A protein surface that mixes arginines with exposed aromatic rings poses a double problem. A binder has to cover the greasy parts while compensating the charged groups for the water they lose, often with side chains only a helical turn apart. The site considered here, on a DUF488 domain-containing protein from unclassified Nocardioides, is such a surface. All structures and binding outcomes below are computed, and none comes from a measurement.

The target sequence: MFTLHTTSYRHFNPRMGTAIRTSIGHPRWRLPYALDIKLTELMPSRAMLNLPYGEYEDRYLRQLEEVGVEHLEQRFQAIAVAVADTRLVLLCFESLAEPGDWCHRRMFADWWEVQTGEPVRERRGAR

The starting design, a minibinder of 85 residues: NKSVEERVRELAREIAERLIEEFGYDRDEVSAALGNASPYEQADIVLSYLYSIMLAAFENPEKAEEAEEADRLMDRLMKLMGYHR

The predicted pose of the binder on its target:
């Protein structure tokens, strides 16, 4: 059993749950929270980094289809057990604060909701 | 014709000045922290200060305006540095 949310590294608060990195790179600034867990299955490939939105989304969704919902459910459940925390928060860099901003974490979230019926909401701050 | 790297240094130093003048950080302390670090290292140091401001406001609603300013500054610097994905 687990719940999923998304946010950015700078909007994450440790009280939200357990941080999981989904970006290729690790934040370089000092973090006052643990970021020991990554999910390579959810990372974009380096080959797609500079693609426009449509091509990026096409490639990322194909990657998710190849990984599969069942595999990801097992991964999330294993993480939740290992850290004794059912609240999993998927992180990357993009703030999504401005019109036109996009990122793979929300592509994952939308895909997950289509596949499972479970919404994965973006969080910011105390709430 | 400034390189991205040079623009990163300029923005990091602009933000460092605001940390001193607007957020009350000590000039000598901030200057020493930046030192002779590379532009990207100086930017990462500044991001650390800004994140600390945002985190402090998480439990203190009276600091919301300060945190919103820090968030905007982080956004500008991270976008210039290419922090995404």
């Amino acid at each position: 059993m687990f719940t999923l949310h998304t946010t950015s590294y700078r909007h994450f608060n440790p009280r939200m749950g357990t941080a999981i990195r989904t970006s290729i790179g690790h934040p370089r600034w000092r973090l006052p929270y643990a970021l020991d867990i990554k999910l390579t299955e959810l990372m974009p490939s380096r080959a797609m980094l500079n693609l426009p939105y449509g091509e990026y989304e096409d490639r990322y969704l194909r990657q998710l289809e190849e990984v599969g919902v069942e595999h990801l459910e097992q991964r999330f459940q294993a993480i939740a057990v290992a850290v004794a925390d059912t609240r999993l928060v998927l992180l990357c860099f993009e703030s999504l604060a401005e019109p036109g901003d996009w990122c793979h974490r929300r592509m994952f979230a939308d895909w997950w909701e289509v596949q499972t019926g479970e919404p994965v909401r973006e969080r910011r701050g105390a709430r | 014709n400034k390189s991205v790297e040079e623009r990163v240094r300029e923005l990091a130093r602009e933000i460092a000045e605001r940390l001193i003048e607007e957020f009350g950080y000590d000039r000598d302390e901030v200057s020493a922290a930046l030192g002779n670090a590379s532009p990207y290292e100086q930017a990462d140091i500044v991001l650390s200060y800004l994140y600390s401001i945002m985190l402090a406001a998480f439990e203190n609603p009276e600091k919301a305006e300060e945190a919103e300013e820090a968030d905007r500054l982080m956004d500008r610097l991270m976008k210039l540095m290419g922090y995404h994905r």

The binder meets the target with helices 3 and 4, the loop between them and its tail. Facing it are the target's Arg10, Arg15 and Arg28, the rings of Trp29 and Phe93, and the acidic Glu94. Mutations always refer to the binder, and each variant is built on and compared with the best design so far.

The affinity prediction for p.Met74Thr is no real departure from the starting design. On helix 4, Met74 lies against the target's Arg10 and Trp29, whereas the shorter threonine reaches only Arg10. The binder's Tyr51 picks up contact with Trp29, which may compensate, although binder residues Tyr51 and Tyr83 lose hydrogen bonds to the target backbone. The mutation is not kept.

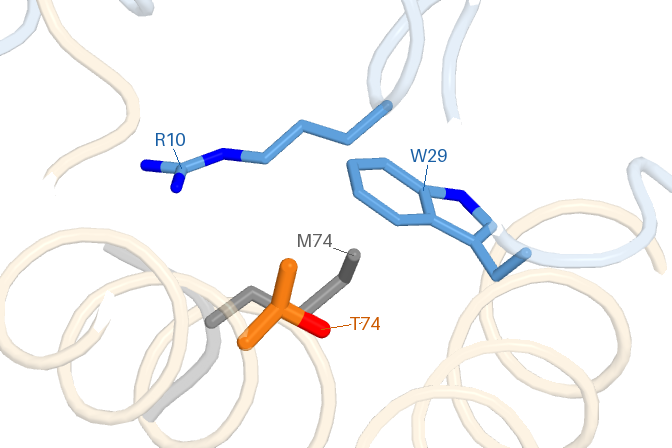
The p.Met74Thr site beside target Arg10 and Trp29, with the old side chain gray, the new one orange and target residues blue. Only one of the repeated predictions is pictured each time, with dashes for its possible hydrogen bonds; the text follows the consensus of the predictions, so the two can differ.

With p.Asp71Glu, predicted binding deteriorates. Asp71, also on helix 4, forms salt bridges with the target's Arg10 and Arg124 and a hydrogen bond with its His11. The glutamate variant cannot be placed reliably on the target. Since the charge is unchanged, the extra methylene probably spoils the geometry of this network. Aspartate stays.

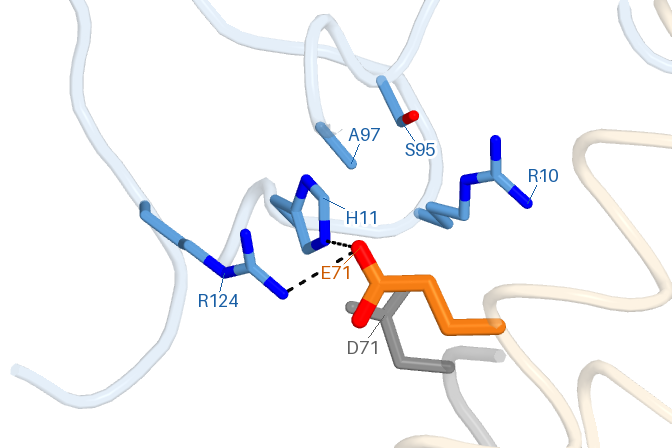
The p.Asp71Glu site with target Arg10, His11 and Arg124.

If p.Ser52Ala + p.Arg85Glu is made, binding is likely to be better. Position 52 on helix 3 has no lasting target contact in either form. At the binder's tip, Arg85 rests on the target's Leu49, Tyr56 and Trp102 and forms a salt bridge with Glu94, while glutamate retains only the hydrogen bond from its backbone to Glu94. These contacts do not explain the gain, and neither mutation can be credited alone. Both are carried forward.

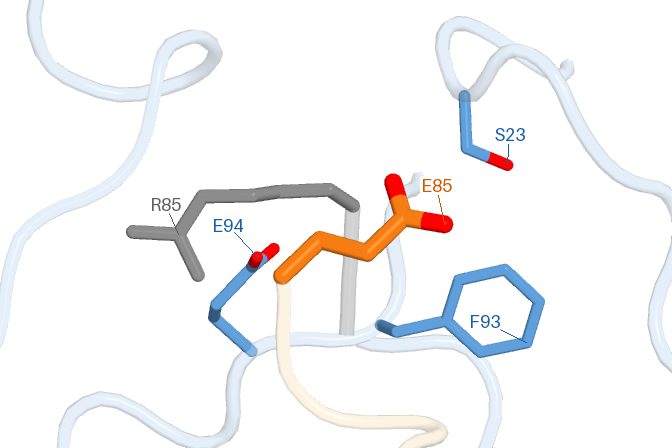
The p.Arg85Glu site near target Ser23, Phe93 and Glu94, with the old binder laid onto the new pose.

Think of p.Met81Ser as a predicted upgrade to binding. This helix 4 position only grazes the target's Arg28, before and after. The differences appear along the tail, where the binder's Tyr83 gains contact with target Pro27 and its Glu85 hydrogen-bonds to target His104. A smaller residue may let the tail settle differently. Ser81 is kept.

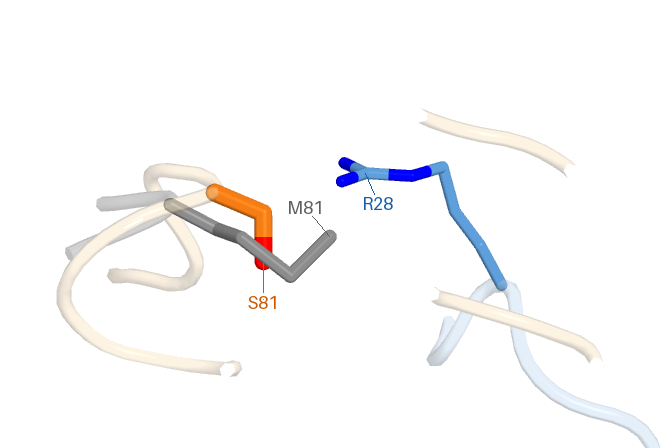
The p.Met81Ser site with target Arg28.

For p.Ser48Trp + p.Glu59Trp + p.Glu68Asp, computed affinity declines steeply. Ser48 on helix 3 hydrogen-bonds to the backbone of target Arg30, Glu59 in the loop brushes target Arg15, and Glu68 on helix 4 has no consistent partner. The variant has no dependable binding geometry and is discarded. An indole in place of a snug hydroxyl is a plausible cause, though not an isolated one.

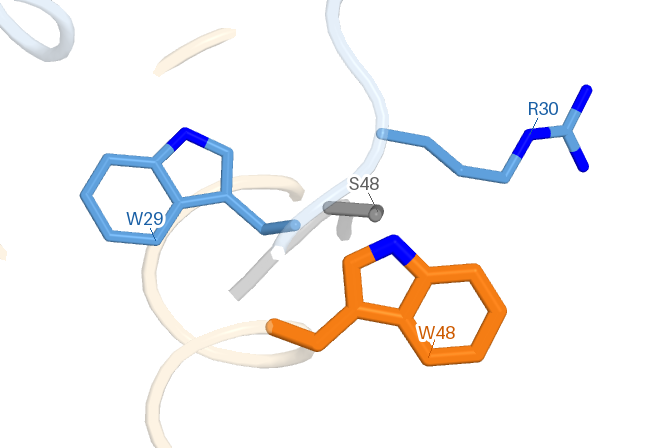
The p.Ser48Trp site with target Trp29 and Arg30.

With p.Leu47Val + p.Met74Trp + p.His84Leu, modelled binding deteriorates sharply. Leu47 on helix 3 and Met74 both touch the target's Trp29, Met74 also meets its Arg10, and His84 in the tail skims its Phe93. No trustworthy complex emerges afterward. Shortening one neighbor of Trp29 while enlarging another may ruin the fit, and none of the three mutations is kept.

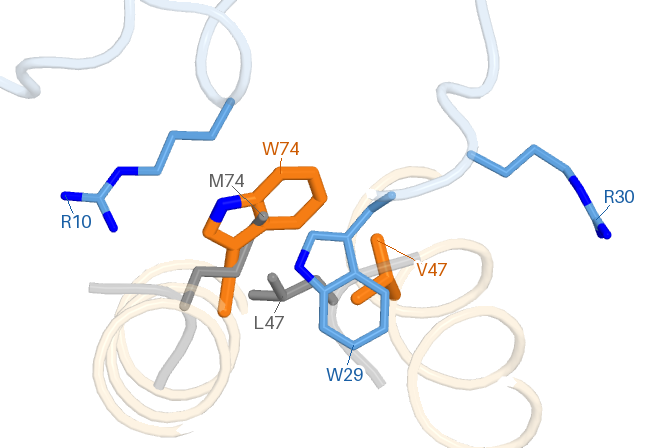
The p.Leu47Val + p.Met74Trp sites with target Arg10, Trp29 and Arg30.

If p.Asp71Ser + p.Met74Leu is made, binding is likely to be far poorer. Serine lacks the charge with which Asp71 holds the target's Arg10 and Arg124, and leucine puts a branch where flexible methionine meets target Arg10 and Trp29. Either could matter, but the variant's placement is too uncertain to tell. Both are dropped.

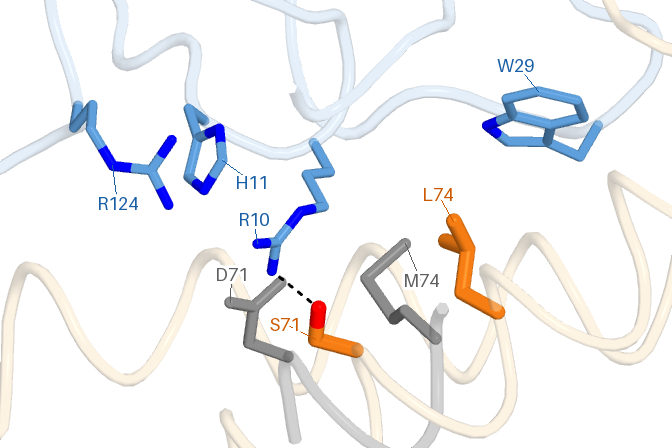
The p.Asp71Ser + p.Met74Leu sites with target Arg10, His11, Trp29 and Arg124.

Think of p.Met54Leu as an expected upgrade to binding. Met54 on helix 3 only brushes the target's Arg10 and His11, whereas leucine sits firmly against Arg10. Arginine has a hydrocarbon stem and a flat head that nonpolar groups can cover, and leucine seems better shaped for the job here. The binder's Tyr51 and Phe58 also gain contact with target Trp29 and Arg15, respectively. Leu54 joins the best design so far.

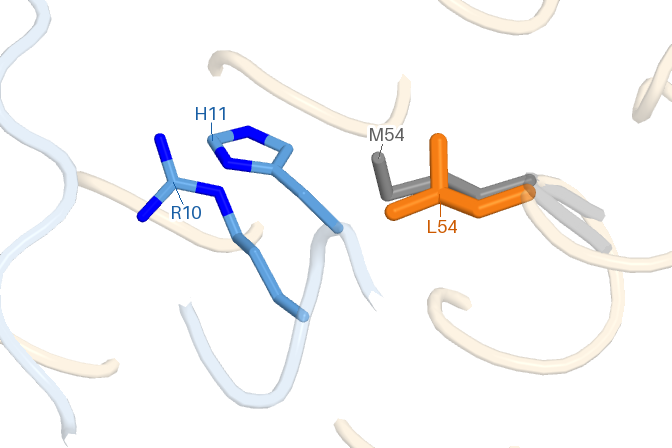
The p.Met54Leu site with target Arg10 and His11.

The affinity prediction for p.Leu55Asn + p.Ala56Ser + p.Glu85Arg is a large decline. Leu55 on helix 3 covers the target's Asn13 and Pro32, but asparagine here scarcely reaches Pro32. Neighboring position 56 has no stable target contact either way. Glu85, only loosely engaged at this stage, gives way to an arginine lying against target Tyr56 and Trp102. The blame cannot be divided, and the variant is rejected.

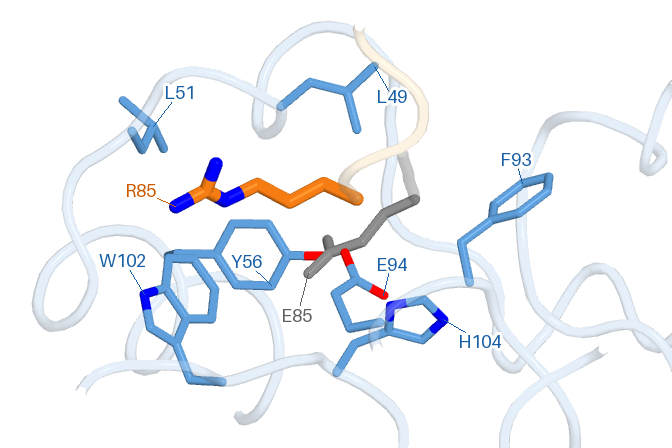
The p.Glu85Arg site with target Tyr56, Glu94 and Trp102.

With just p.Leu55Asn + p.Glu85Arg, predicted binding again deteriorates greatly, so the drop does not require serine at position 56. Asn55 now hydrogen-bonds to target Asn13. Arg85 forms a salt bridge with target Glu94 and touches Tyr56 and Trp102. These attractive-looking contacts fail to explain the result, and the pair is left behind.

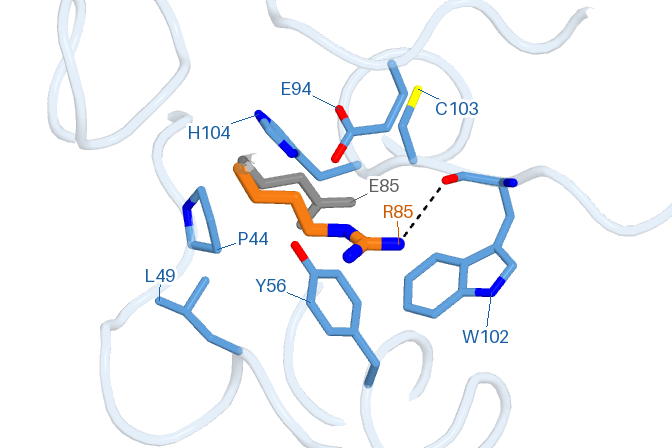
The p.Glu85Arg site with target Tyr56, Glu94, Trp102 and His104.

If p.Met74Ala + p.Glu85Arg is made, binding is likely to be poorer. Alanine gives up the target's Trp29 and hardly reaches its Arg10, while Arg85 again pairs with target Glu94. The binder's Met78 also loses touch with Arg10. Thinner cover over that arginine may contribute, as may the altered tail. Neither mutation is adopted.

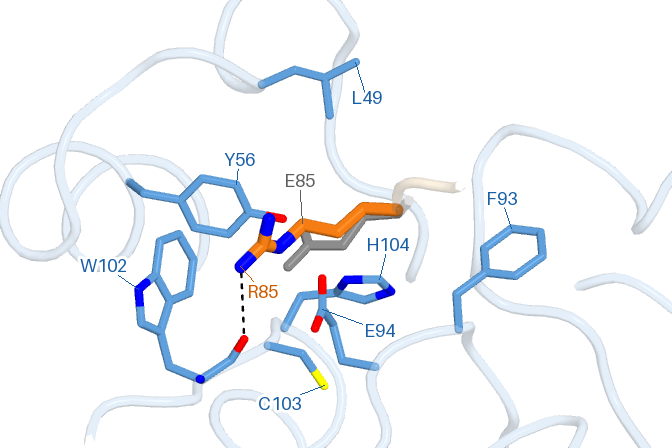
The p.Glu85Arg site with target Leu49, Tyr56, Glu94 and Trp102.

Think of p.Tyr40Trp + p.Tyr51Leu + p.Asp71Gln as a severe downgrade to predicted binding. On helix 3, Tyr40 merely skims target Arg28, but Tyr51 nestles among the target's Arg10, Trp29, Leu31, Pro32 and Tyr33 and hydrogen-bonds to the backbone of Phe12. The variant finds no convincing placement and is discarded. Losing that ring and hydroxyl, along with Asp71's salt bridge to Arg10, plausibly dismantles the center of the interface.

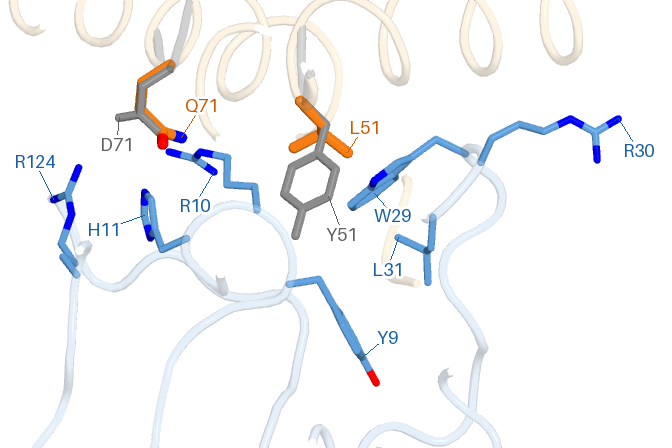
The p.Tyr51Leu + p.Asp71Gln sites near target Arg10, His11 and Trp29, with the variant laid onto the earlier design's pose.

For p.Met78Glu, computed affinity falls far below the best design so far. Met78 on helix 4 lies against the target's Arg10 and Trp29. Glutamate keeps the Trp29 contact and forms a salt bridge with Arg10, but the binder's Tyr51 loses target Trp29 and its Leu55 loses target Asn13. In these surroundings, the ion pair may not repay the cost of stripping water from a carboxylate. The variant is set aside.

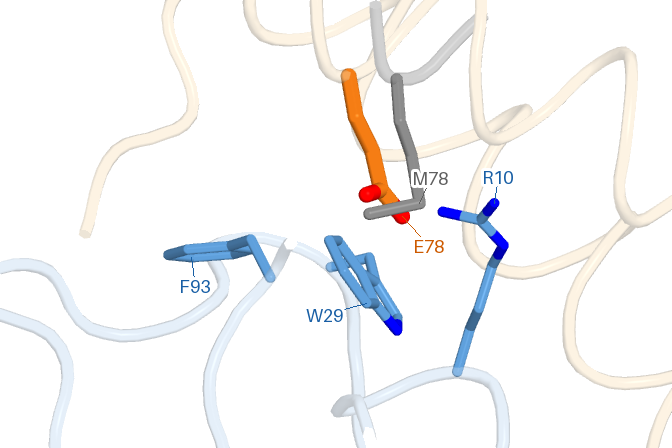
The p.Met78Glu site with target Arg10, Trp29 and Phe93.

With p.Ile53Phe + p.Glu85Arg, modelled binding deteriorates badly. Position 53 on helix 3 has no regular target contact in either form, and Arg85 once more pairs with target Glu94. The binder's Ser48 and Tyr51 both lose their hydrogen bonds to the target backbone. The bulkier phenylalanine may disturb helix 3, although the tail could also be responsible. Neither mutation is kept.

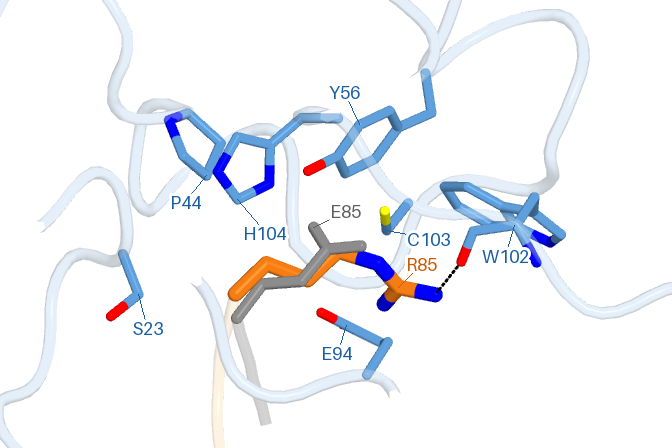
The p.Glu85Arg site with target Ser23, Tyr56, Glu94 and Trp102.

If p.Phe58Glu + p.Met74Leu is made, binding is likely to be much poorer. Phe58, in the loop after helix 3, spreads across the target's Asn13, Arg15, Met16 and Gly125. Glutamate might seem a natural partner for Arg15, but it offers no broad ring, and the variant yields no reliable complex. Leucine at position 74, beside target Arg10 and Trp29, remains a suspect too. Both are dropped.

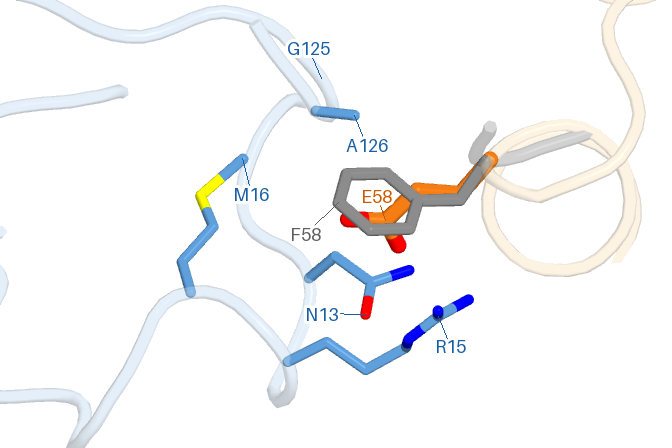
The p.Phe58Glu site near target Asn13, Arg15 and Met16, with the variant laid onto the earlier design's pose.

Think of p.Leu55Asn + p.Met74Ala + p.Met78Glu as a major upgrade to predicted binding. Asn55 keeps leucine's contact with target Pro32 and adds hydrogen bonds to target Asn13 through both side chain and backbone. Where two methionines lay against the target's Arg10 and Trp29, Ala74 now touches Arg10, and Glu78 forms a salt bridge with it while resting on Trp29. All three are carried forward.

Each of these mutations has appeared in a losing variant, Glu78 alone and the others alongside Arg85. Perhaps shrinking residue 74 gives the carboxylate room or access to water. That is an inference, since Glu78 has the same partners in both settings, and the gain belongs to the combination.

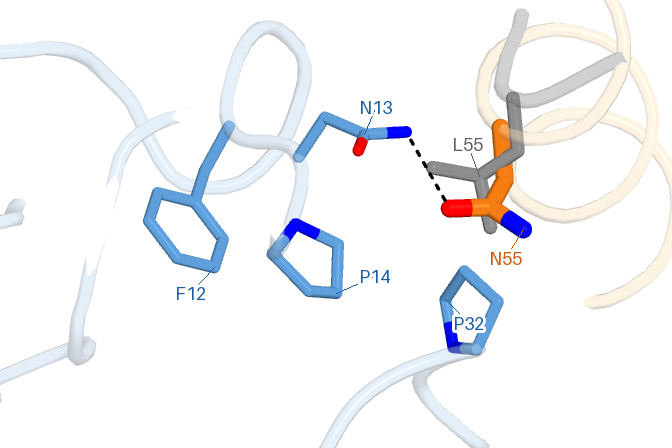
The p.Leu55Asn site with target Phe12, Asn13, Pro14 and Pro32.

The affinity prediction for p.Tyr83Arg + p.Glu85Arg is no clear departure from the best design so far. In the tail, position 83 trades contact with the target's Trp29 and Phe93 for a like charge near its Arg28. Glu85, by now hydrogen-bonded to target Ile24, Gly25, Tyr56 and His104, becomes an arginine that just grazes Phe93. The binder's His84 gains contact with Phe93, but that hardly explains why such losses are tolerated. The mutations are not kept.

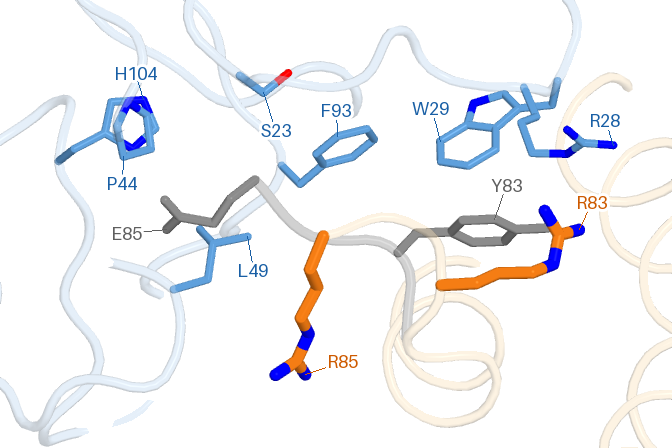
The p.Tyr83Arg + p.Glu85Arg sites with target Arg28, Trp29, Phe93 and His104.

The best design overall is therefore p.Ser52Ala + p.Met54Leu + p.Leu55Asn + p.Met74Ala + p.Met78Glu + p.Met81Ser + p.Arg85Glu. It is predicted to bind far better than the start, with a confidently modelled interface.

Its sequence: NKSVEERVRELAREIAERLIEEFGYDRDEVSAALGNASPYEQADIVLSYLYAILNAAFENPEKAEEAEEADRLADRLEKLSGYHE

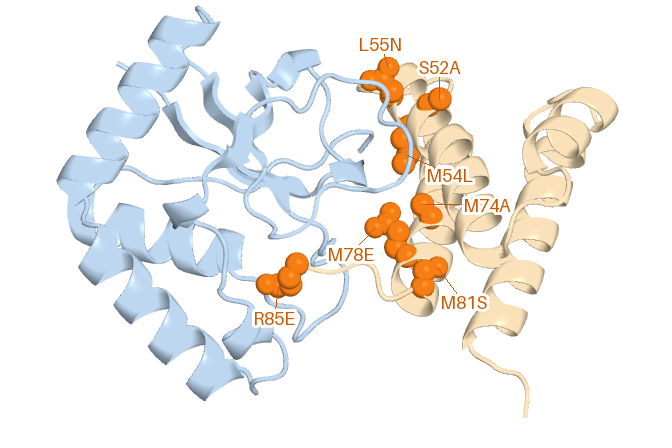
The final complex, with the target pale blue, the binder pale orange and side chains that differ from the start as orange spheres.

The predictions favor a binder that surrounds the target's Arg10 with both charge and nonpolar cover: carboxylates at 71, 75 and 78, leucine at 54 and tyrosine at 51. Glutamate at 78 is favored in the company of a small Ala74 and a hydrogen-bonding Asn55, and strongly disfavored alone. In the preferred design, Asp44, Leu47, Tyr51, Glu78 and Tyr83 enclose the target's Trp29, a small Ser48 bonds to the target backbone, and the ring of Phe58 covers the patch around target Arg15. Toward the tail, the predictions prefer serine at 81 and lean toward glutamate at 85, although arginine there is never tested alone and is tolerated alongside Arg83.

They argue against lengthening Asp71 and, less directly because the mutations come in groups, against removing its charge, giving up the rings at 51 and 58, or placing tryptophan at 48, phenylalanine at 53, or leucine or tryptophan at 74. On this target an added salt bridge is no guarantee of better predicted binding, so a charged side chain is best judged together with its neighbors.